# Designing a minibinder for a bacterial nucleotidyl transferase domain

The target is a bacterial protein containing a polymerase nucleotidyl transferase domain, and the sequence used here may be only part of it.

Target sequence: MSPTPQLPVSTKGDLVALLSVNEPSLRGLGVQRLGLFGSFRRDQPTSESDVDLYVEFAPGQATFDHFMDLSFFCEALFGRRVEIVTPNSLSPHLGPHILRDLEYVLG

The site combines a helix bearing F64, F67, M68 and F72 with a strand running from V82 to V85 and a short turn at N88 and S89. The acidic D65, D69, E75 and E83 border it. The binder has three helices and 63 residues.

Starting binder: SILRQFQEIERAYPDDKAAAKEKFKELISEATGMSPDDIDLDNMDYDEVVSIVKKAEEKEEQQ

All structures and binding outcomes here are computational estimates, and none has been measured. Each round alters the incumbent, the best design so far, and is judged against it.

## Helix 2 and the target helix

Round 1 tests K21N. Binder K21 forms a salt bridge with target D65 and lies against M68. The change is strongly disfavored by the calculation and is dropped. The variant has no reliable modelled pose, so its contacts cannot be read. Asparagine is short and neutral, and probably replaces neither the lysine's charge nor its long hydrocarbon stem.

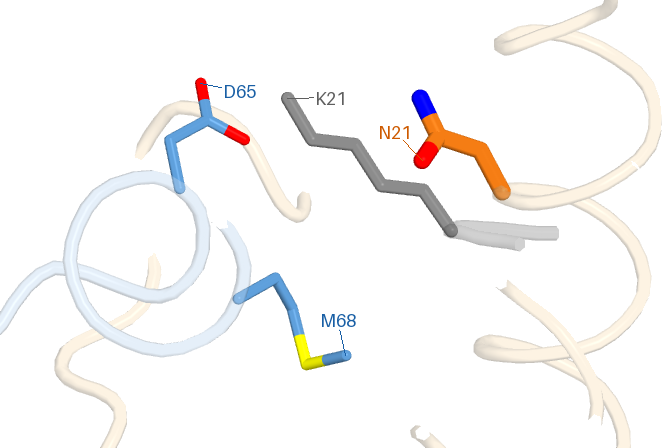
K21N near target D65 and M68, with the old side chain gray, the new one orange and target residues blue. Dashes in these pictures mark polar contacts in a single prediction; the text follows the consensus of the predictions, so the two can differ.

Round 2 pairs F24A with D45E. Binder F24 covers target F64 and M68, while D45 rests on A62. The modelled interface deteriorates, and the incumbent stays. A24 reaches only F64, E45 merely grazes G60 and A62, and binder K21 and V49 lose hydrophobic contacts. Removing the ring plausibly leaves a gap, though D45E may contribute.

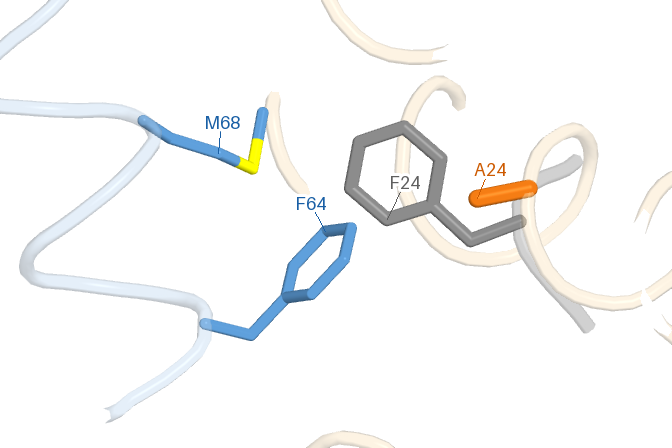
F24A beside target F64 and M68.

Round 3 combines E10T and F24Y. Binder E10 lies on target M68 and F72, and F24 on F64 and M68. The pair is favored by the calculation, and both changes are carried forward. Each new residue keeps its predecessor's partners, while binder D47 and S51 gain contacts with target N88 and a few others lapse. Threonine takes a charge off a hydrophobic surface and tyrosine preserves the ring, but their contributions cannot be separated.

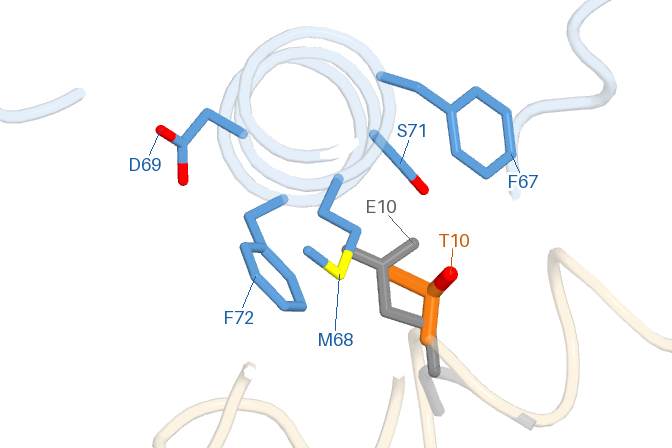
E10T among target F67, M68, D69, S71 and F72.

## Around the rim of the site

Round 4 makes Q5E, at a binder position with no lasting target contact. It is predicted to be harmful and is discarded. E5 is equally detached, and small gains and losses elsewhere offer no clear explanation. Added negative charge near an acidic site is one possibility.

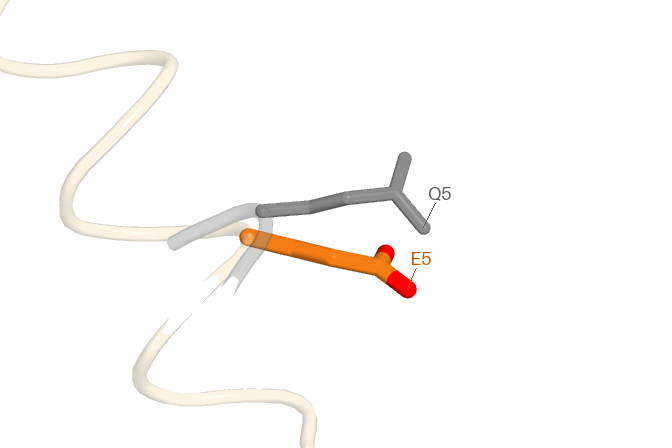
Q5E, with no target residue close enough to be drawn.

Round 5 brings E8V and D47T. Binder E8 only brushes target R81, whereas D47 hydrogen-bonds to T86 and N88 and nestles against both. The calculation disfavors the pair, so neither is kept. V8 has no steady partner. T47 retains its backbone bond and packing with N88 but loses T86 and the bond to N88's backbone. Threonine may be too short to replace the carboxylate.

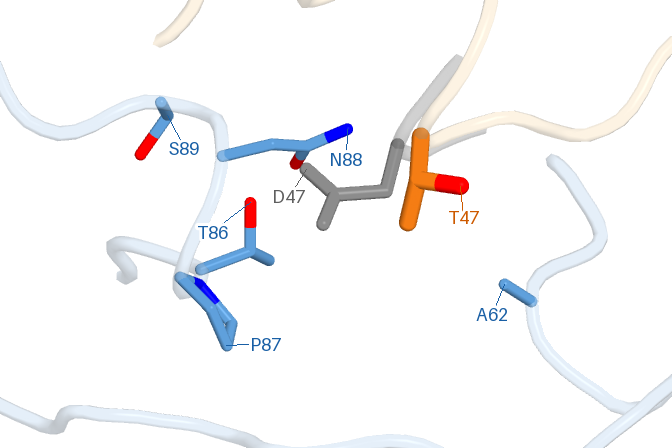
D47T near target A62, T86, N88 and S89.

In round 6 the changes are K17Q and V49I. Binder K17 touches target M68 and forms a salt bridge with D69, and V49 meets F64. The modelled interface deteriorates sharply, leaving the incumbent in place. Both hydrophobic contacts survive, but the salt bridge is gone. Lost charge pairing is a likely cause, although the bulkier isoleucine could also matter.

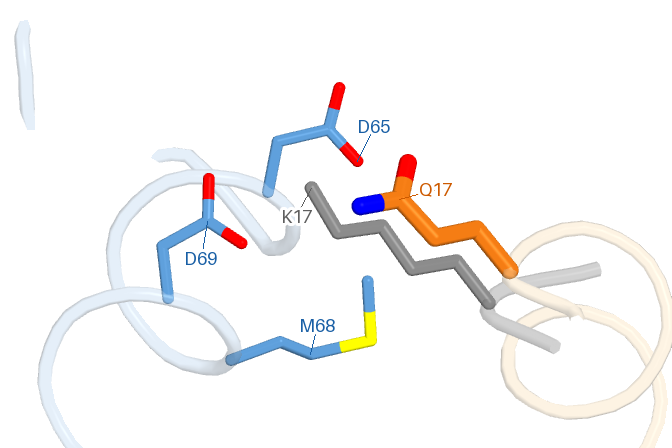
K17Q facing target D65, M68 and D69.

Round 7 introduces P14Q and D47P. Binder P14 sits on target F72, and D47 bonds to T86 and N88. Together they are predicted to be very harmful and are rejected. Q14 still meets F72. P47 touches A62 and N88 and keeps the backbone bond, but its side chain cannot hydrogen-bond. That loss, or altered backbone preferences at either position, may be responsible.

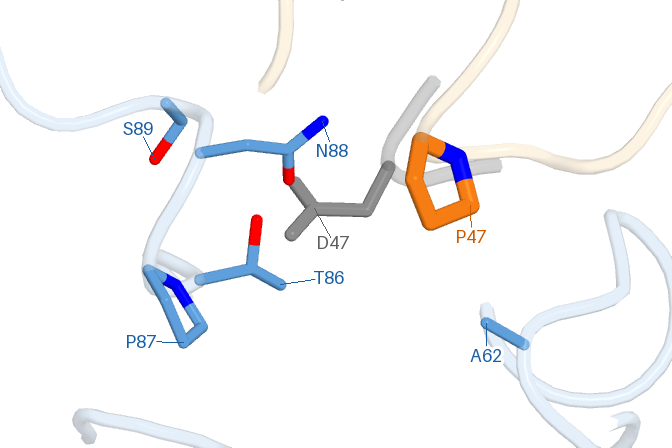
D47P near target A62, T86, N88 and S89.

Round 8 tries D45F with E48Q. Binder D45 skims target A62 and F64, and E48 skims N88. The variant is disfavored by the calculation and set aside. F45 settles against G60, A62 and T63, and Q48 remains peripheral, while binder D47, V50 and S51 each lose a contact with N88. New packing at one edge may come at the expense of another.

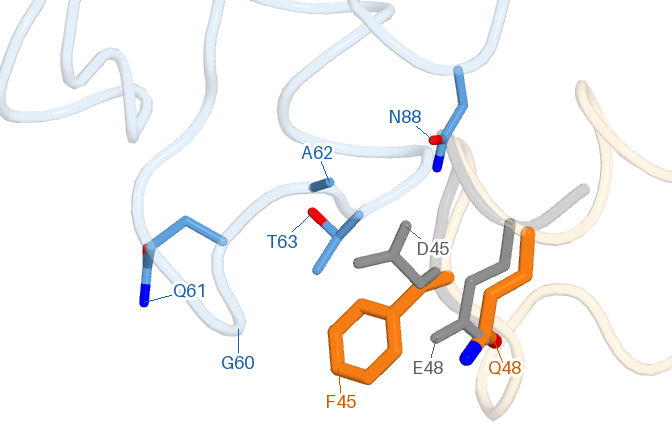
D45F and E48Q with target G60, A62, T63 and N88.

## The hydrophobic center and the target strand

Round 9 makes Y46F. Binder Y46 lies against target F64, F67 and T86 and shares a backbone hydrogen bond with A62. The modelled interface improves greatly, and this becomes the incumbent. F46 keeps that bond and contacts F57, A62, T63, F64 and F67, while binder L3 gains packing with F67, V85 and T86. The tyrosine hydroxyl had no evident partner, so removing it probably lets the ring sit better in this nonpolar pocket.

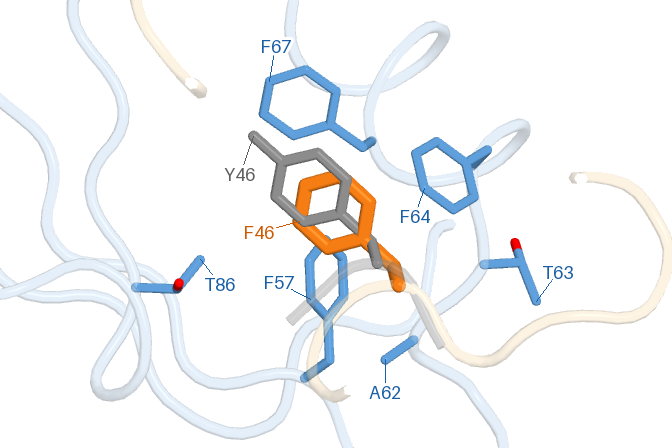
Y46F among target F57, A62, T63, F64, F67 and T86.

Round 10 joins R4D and K54Y. Binder R4 forms a salt bridge with target E83, while K54 touches S89 and bonds to the backbone of L90. The calculation strongly disfavors this design, and it is dropped. D4 sets a negative charge beside E83, and Y54 keeps only the S89 contact. Turning attraction into repulsion is the likelier cause, though it is not tested alone.

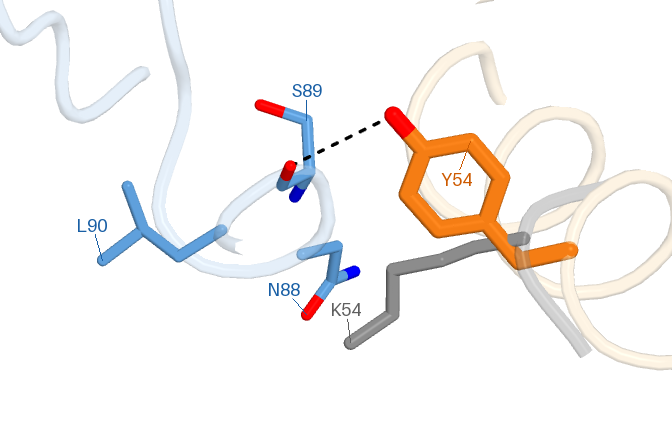
K54Y near target N88, S89 and L90.

Round 11 tests F46D, replacing the binder ring that contacts target F57, A62, T63, F64 and F67. This is predicted to be very harmful, so F46 stays. D46 keeps the backbone bond to A62 but lies against only F64 and F67. A small, charged group probably underfills the pocket and is costly to remove from water.

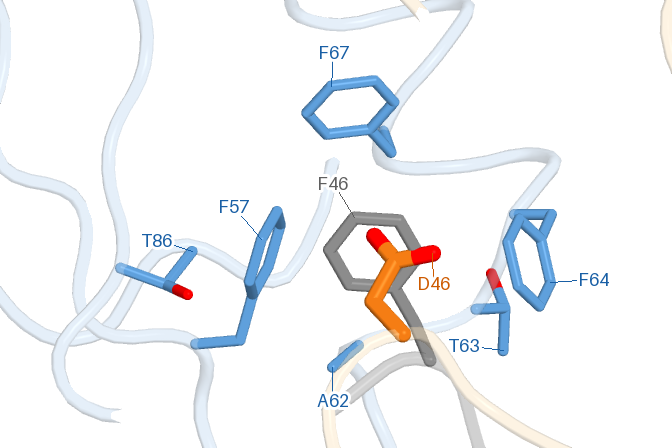
F46D among target F57, A62, T63, F64, F67 and T86.

Round 12 combines Y24N and D42E. Binder Y24 spans target F64 and M68, and D42 sits near the like charge of D65. The modelled interface deteriorates, and neither change survives. E42 remains near D65, while N24 loses M68 and binder V49 loses F64. The echo of F24A suggests that position 24 needs a ring large enough to cover both partners.

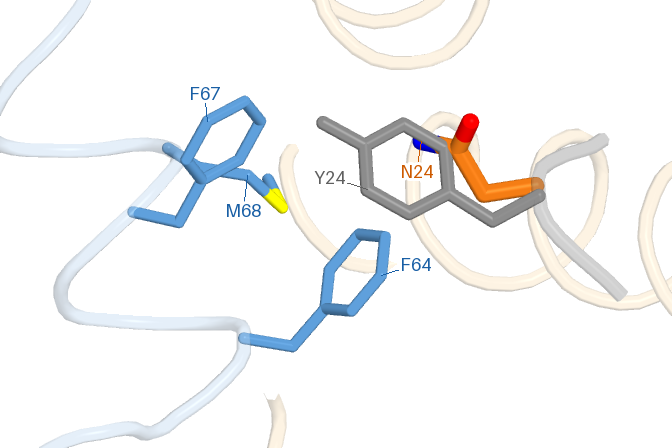
Y24N beside target F64, F67 and M68.

Round 13 makes L3E and R11N. Binder L3 contacts target F67, V85, T86 and S89. R11 pairs with E75, lies along the like-charged R81 and bonds to the backbone of V82. The pair is heavily disfavored by the calculation and discarded. E3 gains hydrogen bonds to T86 and S89 but loses V85, and N11 has only a hydrogen bond to E75. The new bonds apparently cannot repay the lost packing and salt bridge.

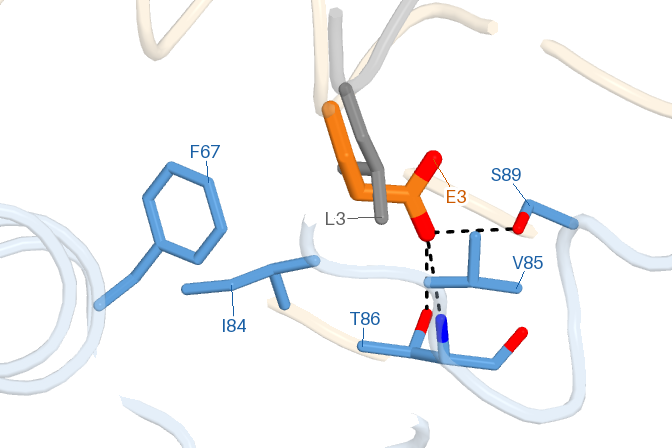
L3E near target F67, I84, V85, T86 and S89.

Round 14 pairs Q7K with E8S. Binder Q7 touches target F67 and I84 and hydrogen-bonds to S71 and the backbones of V82 and I84. In the current incumbent, E8 forms a salt bridge with R81. The modelled interface deteriorates badly, so both are rejected. K7 keeps only F67 and the V82 bond, and S8 has no steady contact. Glutamine both donates and accepts hydrogen bonds, which probably suits an exposed strand edge better than lysine, a donor only.

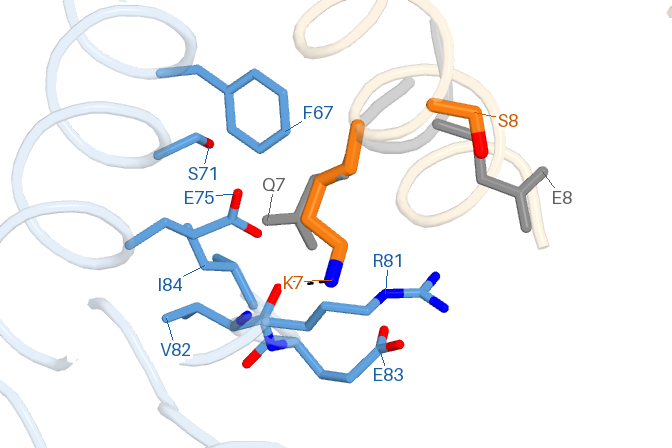
Q7K and E8S with target F67, S71, R81, V82 and I84.

## The N88 turn and the flanks of the target helix

Round 15 introduces D47E and K54V. Binder D47 now touches target A62 and bonds through its backbone to N88, while K54 meets S89 and bonds to L90's backbone. The pair is predicted to be helpful and is carried forward. E47 keeps the old contacts, adds packing with T86 and N88, and hydrogen-bonds to T86 and the N88 backbone. V54 retains only S89. Glutamate's longer reach is a plausible reason, but valine may share the credit.

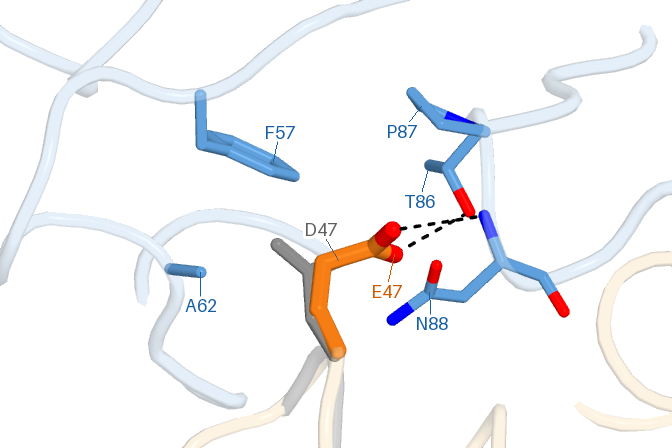
D47E near target F57, A62, T86, P87 and N88.

Round 16 tries M44W and S51N. Binder M44 hardly reaches target A62 and F64, and S51 rests against N88. The changes are predicted to be harmless but bring no clear gain, so the incumbent stands. Both new residues keep the same contacts, and binder E47 adds a bond to N88. These edge positions seem to have room for larger side chains.

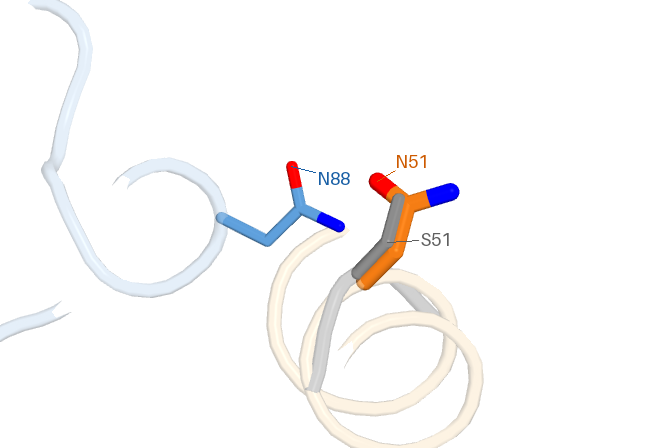
S51N beside target N88.

Round 17 makes E48K and S51P. Binder E48 grazes target N88, and S51 lies against it. The calculation strongly disfavors the result, which is dropped. K48 has no steady contact and P51 still meets N88, but binder F46 loses F57 and E47 loses its bond to the N88 backbone. Proline within helix 3 may distort it, and the charge reversal could add to the cost.

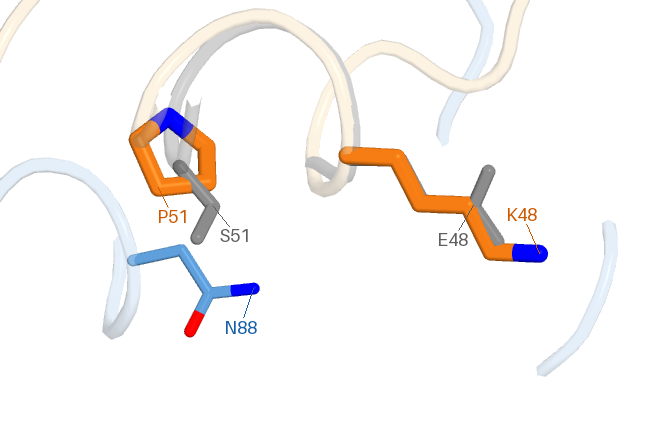
S51P and E48K near target N88.

Round 18 combines T10Y and P14W, at binder positions that both touch target F72. The modelled interface deteriorates, and the incumbent is retained. Y10 meets M68 instead and W14 has no lasting contact, so neither covers F72. Binder K17 also loses its salt bridge to D65. Large rings may fit this corner poorly.

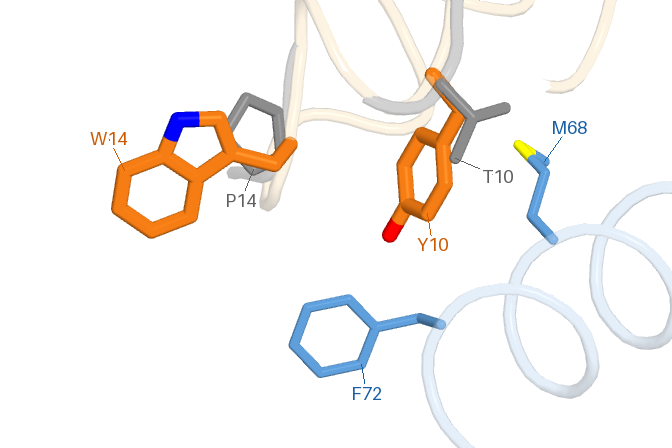
T10Y and P14W near target M68 and F72.

Round 19 tests K17V and E47K. Binder K17 pairs with target D65 and D69 and touches M68, while E47 contacts A62 and bonds to T86 and N88. The pair is predicted to be harmful and is not kept. V17 retains only M68, and K47 only A62 and the backbone bond to N88. Both losses resemble earlier ones at these positions, so either could explain the outcome.

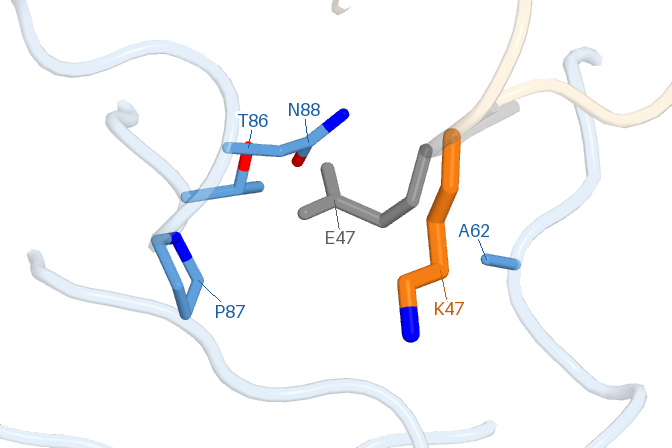
E47K near target A62, T86, P87 and N88.

## The whole interface

The best design comes from round 15 and carries E10T, F24Y, Y46F, D47E and K54V. The calculation strongly favors it over the start and models its interface with confidence.

Final binder: SILRQFQEITRAYPDDKAAAKEKYKELISEATGMSPDDIDLDNMDFEEVVSIVVKAEEKEEQQ

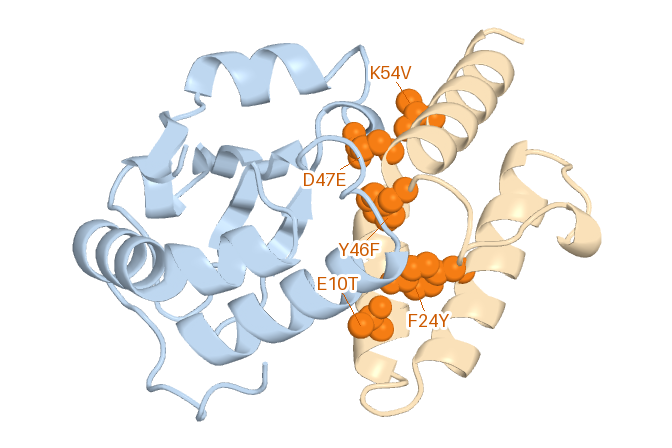
The final complex, with the target pale blue, the binder pale orange and side chains that differ from the start as orange spheres.

The predictions favor a hydrophobic center. The clearest case is phenylalanine at binder position 46, among target F57, F64 and F67, where it outperforms both tyrosine and aspartate. Leucine at 3 against target V85, an aromatic ring at 24 across F64 and M68, and compact residues at 10 and 14 beside F72 appear to complete the packing.

Around that center, they favor positive side chains at binder positions 4, 11, 17 and 21, facing target E83, E75, D69 and D65. Glutamine at 7 suits the target strand's backbone, and glutamate at 47 suits T86 and N88. Among these, only position 21 was changed alone, so the other preferences are less certain.

The predictions argue against polar groups in the central pocket, loss or reversal of the rim's positive charges, proline in helix 3, and added bulk that displaces existing contacts.